Interviewer: The target is a GNAT family acetyltransferase from Mangrovibacterium: MMEYHIDGYFFRPLQKETWPAFAQLFAPNGACDGCWCMWWKQNTKEYSEGRGQNNRKAMMQLVLDDTDLGLLAFSPQGEVCGWIAVAPRSNYKRLQNSRTLKPIDEQPVWSITCFFINRNFRGMGLAGKLVKAALSFVKEKGGSIVEAYPTVTEDGRVSSSSIYSGVPQVFERLGFEKVGEGGKRWIMRYYLK

The starting nanobody is: QVQLQESGGGLVQAGGSLRLSCAAAGRLDDNFIMGWFRQAPGKEREFVGTMRLGPSSTYYADSVKGRFIISRDNAKNTVYLQMNSLKPEDTAVYYCAAKNPLKSKNNNFDYWGQGTQVTVSS

Structure prediction before any mutation:
């Protein structure tokens, strides 16, 4: 059983036994208006038609198929408090089809695509802890490169959503390097040794 | 289906030590968090510390950090609270609690013991 520990918090992969915690964290609205973390796994039509219960069911099916999806964070007292989506880039249909976030090179990467942090746990450094745990997870899975796509806002239009894509500073502090950009996002990489 | 029973409380002089035990009946697999809480007369119940059972990880309230140690006996289904350098303000009823964060529908602990009194005299 993979489990990571940072500052009293612990982190577990999203799997069959952790699904109830994921559902609790994302309830009642599936985070951002029924998303259930499906945005990067679907094209726009599939996502829009699936908002709400269909996206929840789709995510649950990925769990039942033992798909690598990401990590849940738990507080020292066992309260589910956060989520980071991380999986091989090839698992994300929207990245595969993106015109702005094209692959930097032909090296296989694992992509961090989103965070969700319970409002009571925001502003406490949990995003950084989630990234650290994701790096350990990817390393244990045999990955070599972790890639992330934080938004760079001049006007603040995207940074306040309940689905948090990350800002460059979180990744820079952890040793990620900017390797490109696309649209309003930087493409940042961490090279695991 | 977990039942918890604390023991080891008593009267101790300031600066002394006590070890509390929390014996569990029922299944405590590696998914559980064990917690210690205390309640002084006229005050709200307060957090003391937790232990994630697998892989083992501990976390302590600032007021007890460095003085209290949570440990587990693998064979006896028992969790301990070693309390060192005790102060009069540590006087309270101490409760053991357990939670499976993967199965709980809320963020409260699901199972509680009856409590054991610790009195620290000056």
């Amino acid at each position: 059983m993979m489990e990571y520990h940072i500052d009293g918090y612990f982190f577990r992969p999203l799997q069959k036994e952790t699904w109830p915690a994921f559902a609790q964290l994302f309830a009642p609205n599936g985070a951002c208006d029924g998303c259930w973390c499906m945005w990067w796994k679907q094209n726009t039509k599939e996502y829009s038609e699936g908002r709400g219960q269909n996206n929840r069911k789709a995510m649950m099916q990925l769990v039942l198929d033992d798909t690598d999806l990401g990590l849940l964070a738990f507080s020292p007292q066992g309260e589910v408090c956060g989520w980071i989506a991380v999986a091989p880039r090839s698992n994300y249909k929207r990245l595969q089809n993106s015109r702005t976030l094209k692959p930097i090179d032909e090296q296989p990467v694992w992509s961090i695509t989103c965070f969700f942090i319970n409002r009571n746990f925001r502003g406490m450094g949990l995003a950084g802890k989630l990234v650290k745990a994701a790096l350990s997870f990817v390393k244990e899975k045999g990955g070599s490169i972790v890639e992330a796509y934080p938004t760079v806002t001049e006007d603040g239009r995207v940074s306040s959503s309940s689905i948090y894509s990350g800002v460059p500073q979180v990744f820079e502090r952890l040793g990620f390097e900017k390797v490109g950009e696309g649209g309003k996002r930087w493409i940042m990489r961490y090279y695991l040794k | 289906q977990v039942q918890l029973q604390e023991s080891g409380g008593g009267l101790v002089q300031a600066g002394g030590s006590l070890r509390l035990s929390c014996a569990a009946a029922g299944r405590l697999d590696d998914n559980f968090i064990m917690g210690w809480f205390r309640q002084a007369p006229g005050k709200e119940r307060e957090f003391v510390g937790t232990m994630r059972l697998g892989p083992s990880s501990t976390y302590y309230a600032d007021s007890v950090k460095g003085r209290f140690i949570i440990s587990r006996d693998n064979a006896k289904n028992t969790v301990y609270l070693q309390m060192n350098s005790l102060k009069p303000e540590d006087t309270a009823v101490y409760y053991c609690a357990a939670k499976n964060p993967l199965k709980s529908k809320n963020n409260n602990f699901d199972y509680w013991g009856q409590g054991t009194q610790v009195t620290v005299s000056s």

Where does it sit?

Designer: On a target surface that includes strand residues H5, F10, R12 and F74, helical residues between E17 and Q24, and loop residues E3, G8 and P76 to V80. Numbering is sequential along each chain, not by antibody convention. All structures and mutation effects here are computed predictions, not measurements.

Interviewer: What does the first round change?

Designer: I33->V in CDR1, plus K99->I and L102->I in CDR3. The originals touch target F10, G78 and the E17/T18/F74 patch, respectively. Predicted affinity decreases sharply. No reliable pose emerges, so contacts cannot explain why.

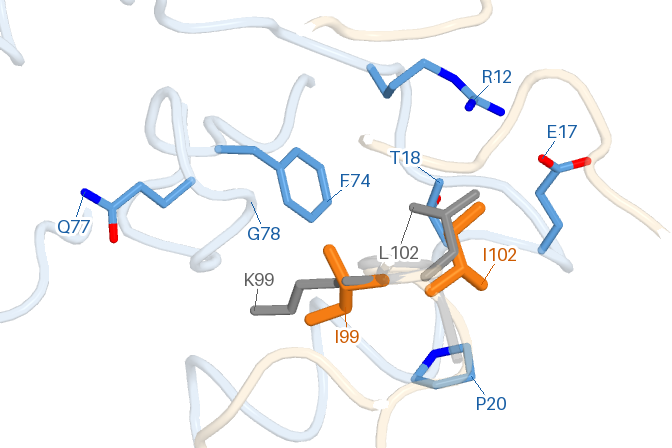
L102->I and K99->I overlaid on the earlier pose near target E17, F74 and G78, with old side chains gray, new ones orange and target residues blue. Dashes in these pictures mark polar contacts in a single prediction; some don't hold up in repeat predictions, and the text doesn't count them.

Interviewer: What about I33->V with P55->N and Y59->H?

Designer: I33 meets target F10. In CDR2, P55 touches target E3 and hydrogen-bonds to H5 through its backbone, while Y59 covers target G8 and P76. The variant scores far below the baseline. Its placement is uncertain, and no mutation can be singled out.

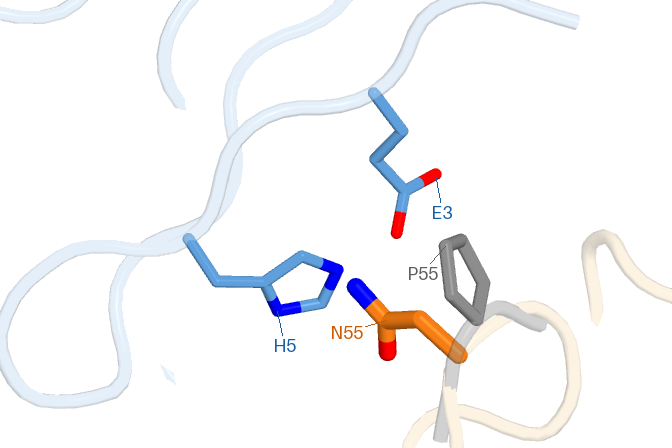
P55->N overlaid on the earlier pose beside target E3 and H5.

Interviewer: And S57->Y, K99->L and L102->N?

Designer: S57, in CDR2, hydrogen-bonds to target H5; K99 touches target G78, and L102 the E17/T18/F74 patch. These mutations are expected to hurt badly. With no dependable pose, losing nonpolar packing at 102 is only one possible cause.

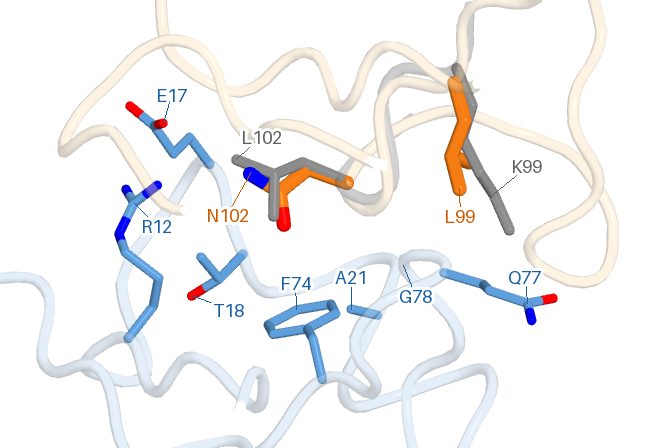
L102->N and K99->L overlaid on the earlier pose near target T18, F74 and G78.

Interviewer: How about I33->V, P101->I and L102->I?

Designer: P101, in CDR3, rests against target F10, F74 and G78, with I33 on F10 and L102 on E17, T18 and F74. Predicted affinity increases, and all three enter the baseline. I101 keeps proline's partners, V33 adds target Q77, and I102 trades F74 for P20. The branched side chains may fit this patch better together.

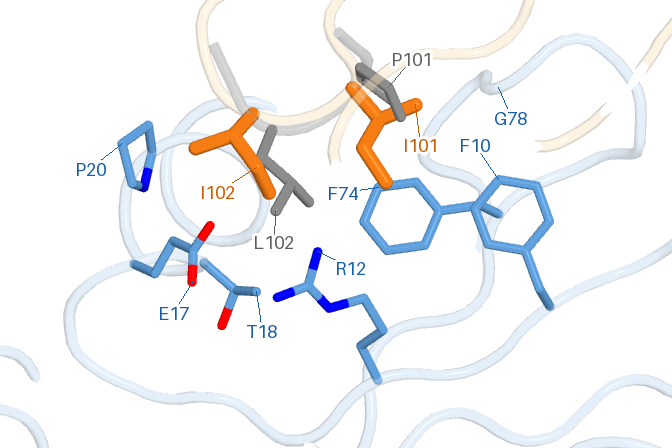
L102->I and P101->I among target F10, T18, P20 and F74.

Interviewer: What does Y59->L do alone?

Designer: It replaces the ring lying on target P76. The result is far inferior by the score, with no trustworthy pose. Aromatic rings pack well against proline, and leucine probably cannot reproduce tyrosine's fit.

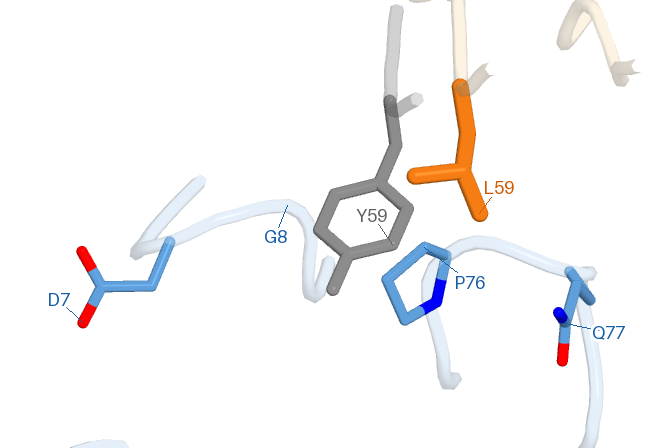
Y59->L near target G8 and P76.

Interviewer: Next, P55->Q, I102->M and S104->L?

Designer: P55 touches target E3, I102 meets E17, T18 and P20, and CDR3's S104 grazes Q24. This scores below the baseline. Q55 contacts target H5 instead and L104 reaches A21 and V80, but M102 loses P20. Binder I101 also leaves target F74, and binder N31 loses its hydrogen bond to E17. The longer side chains may displace the loops.

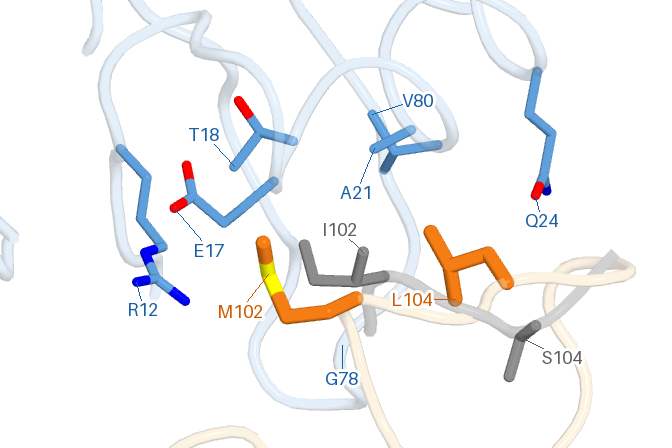
I102->M and S104->L near target T18, A21 and V80.

Interviewer: What happens with N31->D, R52->Y and N107->K?

Designer: N31 in CDR1 hydrogen-bonds to target R12 and E17, and N107 in CDR3 to Q24 and E79. R52 in CDR2 forms a salt bridge with target E3 and lies against H5 and F10, though near the like-charged R12. Predicted affinity decreases steeply, leaving no credible pose. Losing the salt bridge or putting an acid beside target E17 could each contribute.

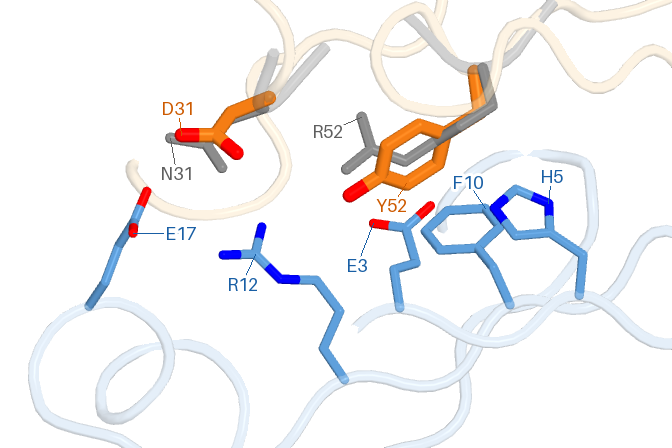
R52->Y and N31->D overlaid on the earlier pose near target E3, R12 and E17.

Interviewer: And G54->P by itself?

Designer: G54, in CDR2, has no consistent target contact. The mutation is expected to help and joins the baseline. P54 only brushes target E3, while binder P55 loses E3 and I102 loses E17. Contacts don't explain the gain; proline may stiffen the loop in a useful shape.

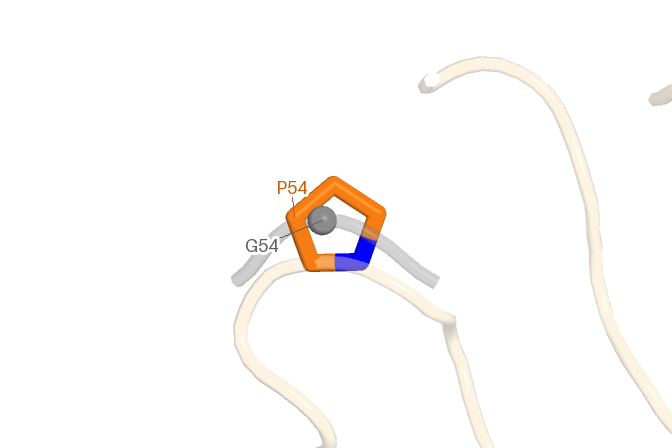
G54->P, with no target residue close enough to draw.

Interviewer: What about T50->L?

Designer: T50, in CDR2, hydrogen-bonds to the backbone of target P76 and sits against Q77. Leucine scores far below the baseline and yields no convincing pose. It is bulkier and lacks the hydroxyl, so crowding or the lost bond is the likely cause.

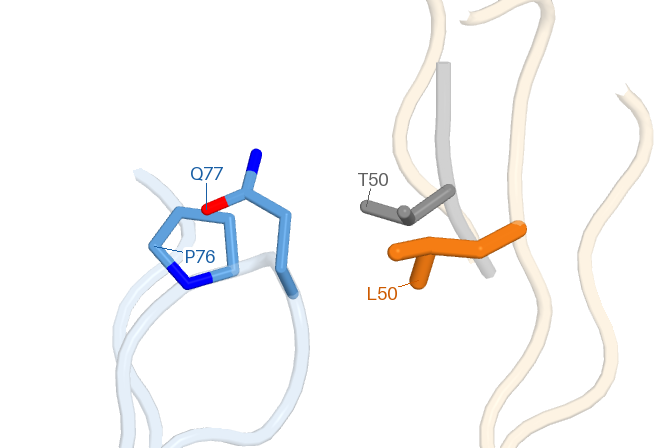
T50->L beside target P76 and Q77.

Interviewer: Then R52->L, Y59->R and N107->G?

Designer: The originals pair with target E3, cover P76 and touch E79, respectively. The combination is expected to hurt greatly. No settled pose appears, perhaps because several supports go at once.

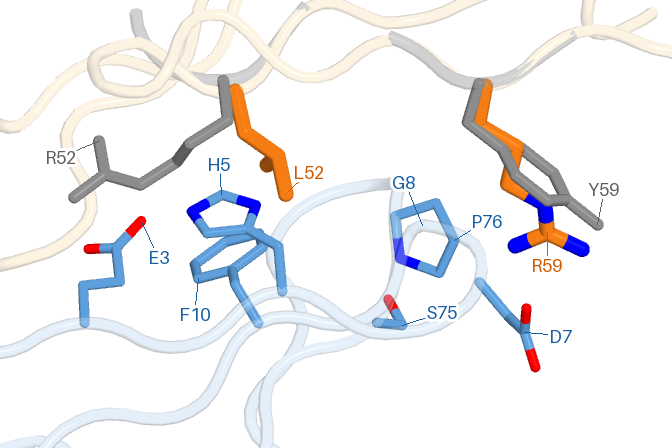
R52->L and Y59->R overlaid on the earlier pose near target E3, F10 and P76.

Interviewer: How do S57->W, I101->P and N107->F fare?

Designer: S57 hydrogen-bonds to target H5, I101 contacts F10, F74 and G78, and N107 touches E79. The variant is inferior by the score. P101 and F107 keep those partners, and W57 spreads over target E3, Y4, H5 and F10. However, serine's hydrogen bond goes, and binder R52 and P55 lose their packing on H5. Tryptophan may crowd its neighbours, though its effect isn't isolated.

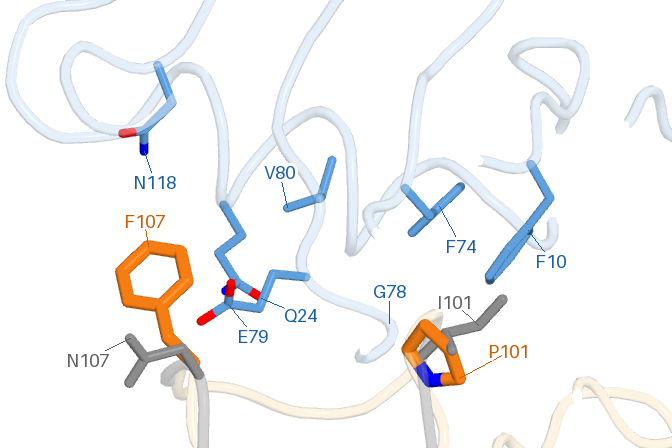
I101->P and N107->F near target F10, F74 and E79.

Interviewer: What of D30->E, R52->G and K99->L?

Designer: D30, in CDR1, skims target R12, R52 pairs with E3, and K99 touches G78. Predicted affinity decreases heavily, and the pose is unresolved. Glycine removes both arginine's charge and its packing, a plausible contributor.

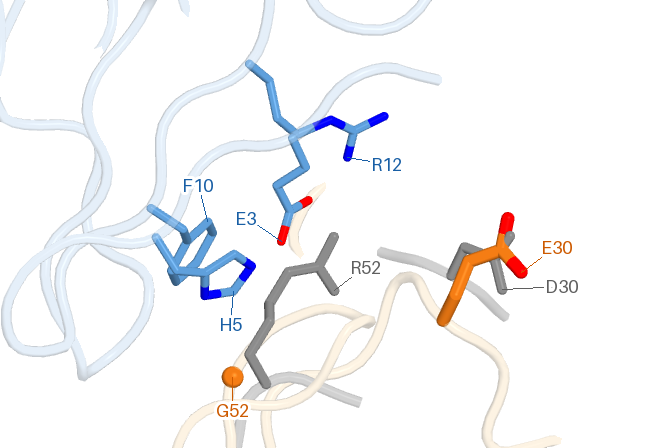
R52->G and D30->E overlaid on the earlier pose near target E3 and R12.

Interviewer: And R52->S, Y59->H and I101->F?

Designer: R52 pairs with target E3, Y59 covers P76, and I101 sits against F10, F74 and G78. This scores far below the baseline, with no firm placement. Losing arginine or tyrosine could be responsible, as could excess bulk at 101.

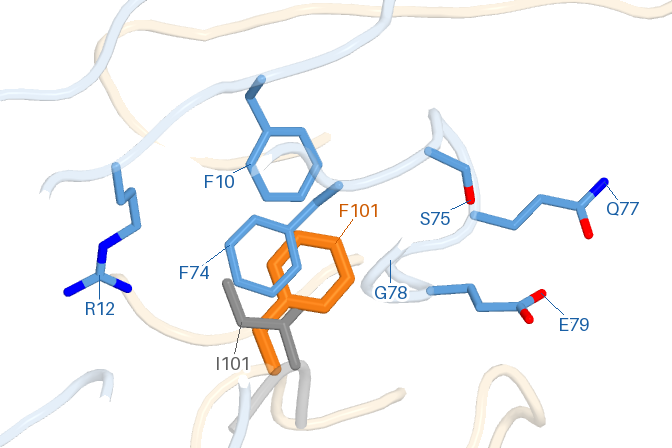
I101->F overlaid on the earlier pose near target F10, F74 and G78.

Interviewer: What comes of F32->Y, P55->S and K99->I?

Designer: F32, in CDR1, makes no lasting contact; P55 touches target H5, and K99 touches G78. The variant is superior by the score and becomes the baseline. Y32 stays off the target, S55 grazes E3 and H5, and I99 keeps G78. Binder N106 gains a backbone hydrogen bond to target Q24, and N107 bonds to the backbone of target V80, so CDR3 may be better seated. All three mutations from the first round are now present, which suggests their effects depend on context.

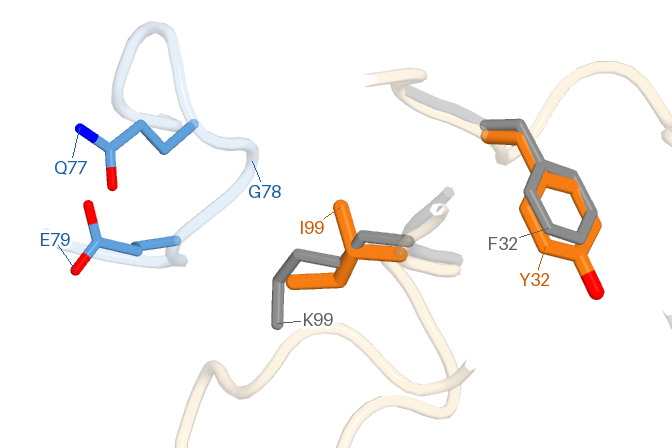
K99->I and F32->Y, with target Q77, G78 and E79.

Interviewer: How about Y59->F, I99->F and S104->Q?

Designer: Y59 covers target G8 and P76, I99 touches G78, and S104 brushes Q24. Predicted affinity decreases markedly. Both phenylalanines keep their partners, and Q104 touches target A21, Q24 and E79 while hydrogen-bonding to the backbones of G78 and V80. But the bonds just gained by binder N106 and N107 vanish, and binder F109 leaves target Q77. CDR3 may be pushed out of position, or tyrosine's hydroxyl may matter.

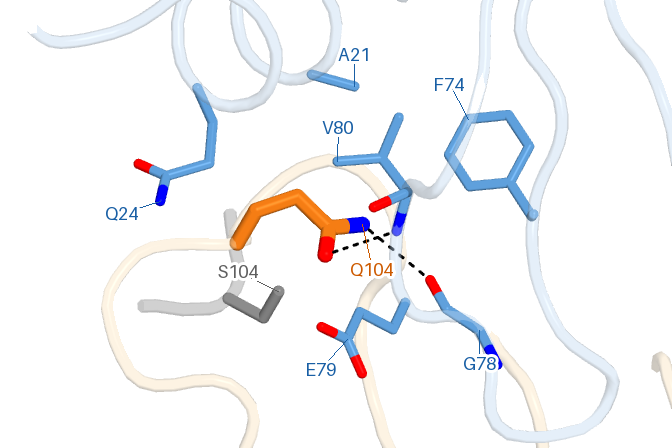
S104->Q among target A21, Q24, G78 and V80.

Interviewer: Which design is best overall?

Designer: The one carrying F32->Y, I33->V, G54->P, P55->S, K99->I, P101->I and L102->I. It scores far above the start, though its predicted interface is only moderately confident.

Its sequence is: QVQLQESGGGLVQAGGSLRLSCAAAGRLDDNYVMGWFRQAPGKEREFVGTMRLPSSSTYYADSVKGRFIISRDNAKNTVYLQMNSLKPEDTAVYYCAAINIIKSKNNNFDYWGQGTQVTVSS

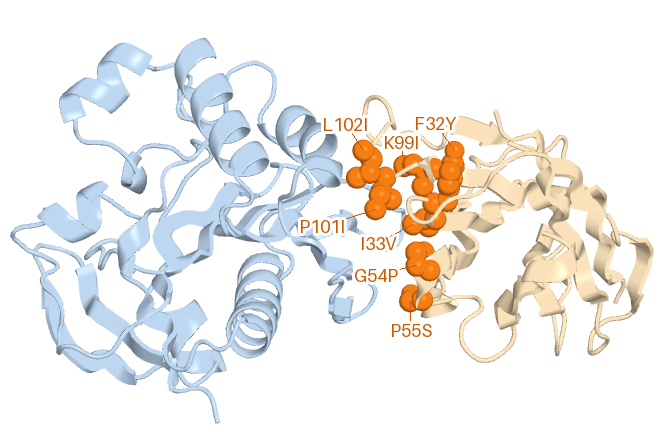
The whole final complex, with the target pale blue, the binder pale orange and mutated side chains as orange spheres.

Interviewer: So what does this target want?

Designer: The predictions favor branched nonpolar side chains at binder positions 33, 99, 101 and 102, together covering target F10, F74, G78, T18 and P20. In CDR2 they favor T50's hydroxyl at the backbone of target P76, tyrosine at 59 over that proline, arginine at 52 facing target E3, and proline at 54. Every variant replacing R52 or Y59 scores far lower, although only Y59->L is isolated.

Around that core, binder N31, N106 and N107 hydrogen-bond to target R12, E17, Q24 and V80, while binder F47 and F109 flank target Q77. The predictions argue against leucine at 50 or 59 and, less directly, against large side chains at 57 and 104, whose extra contacts come with losses elsewhere.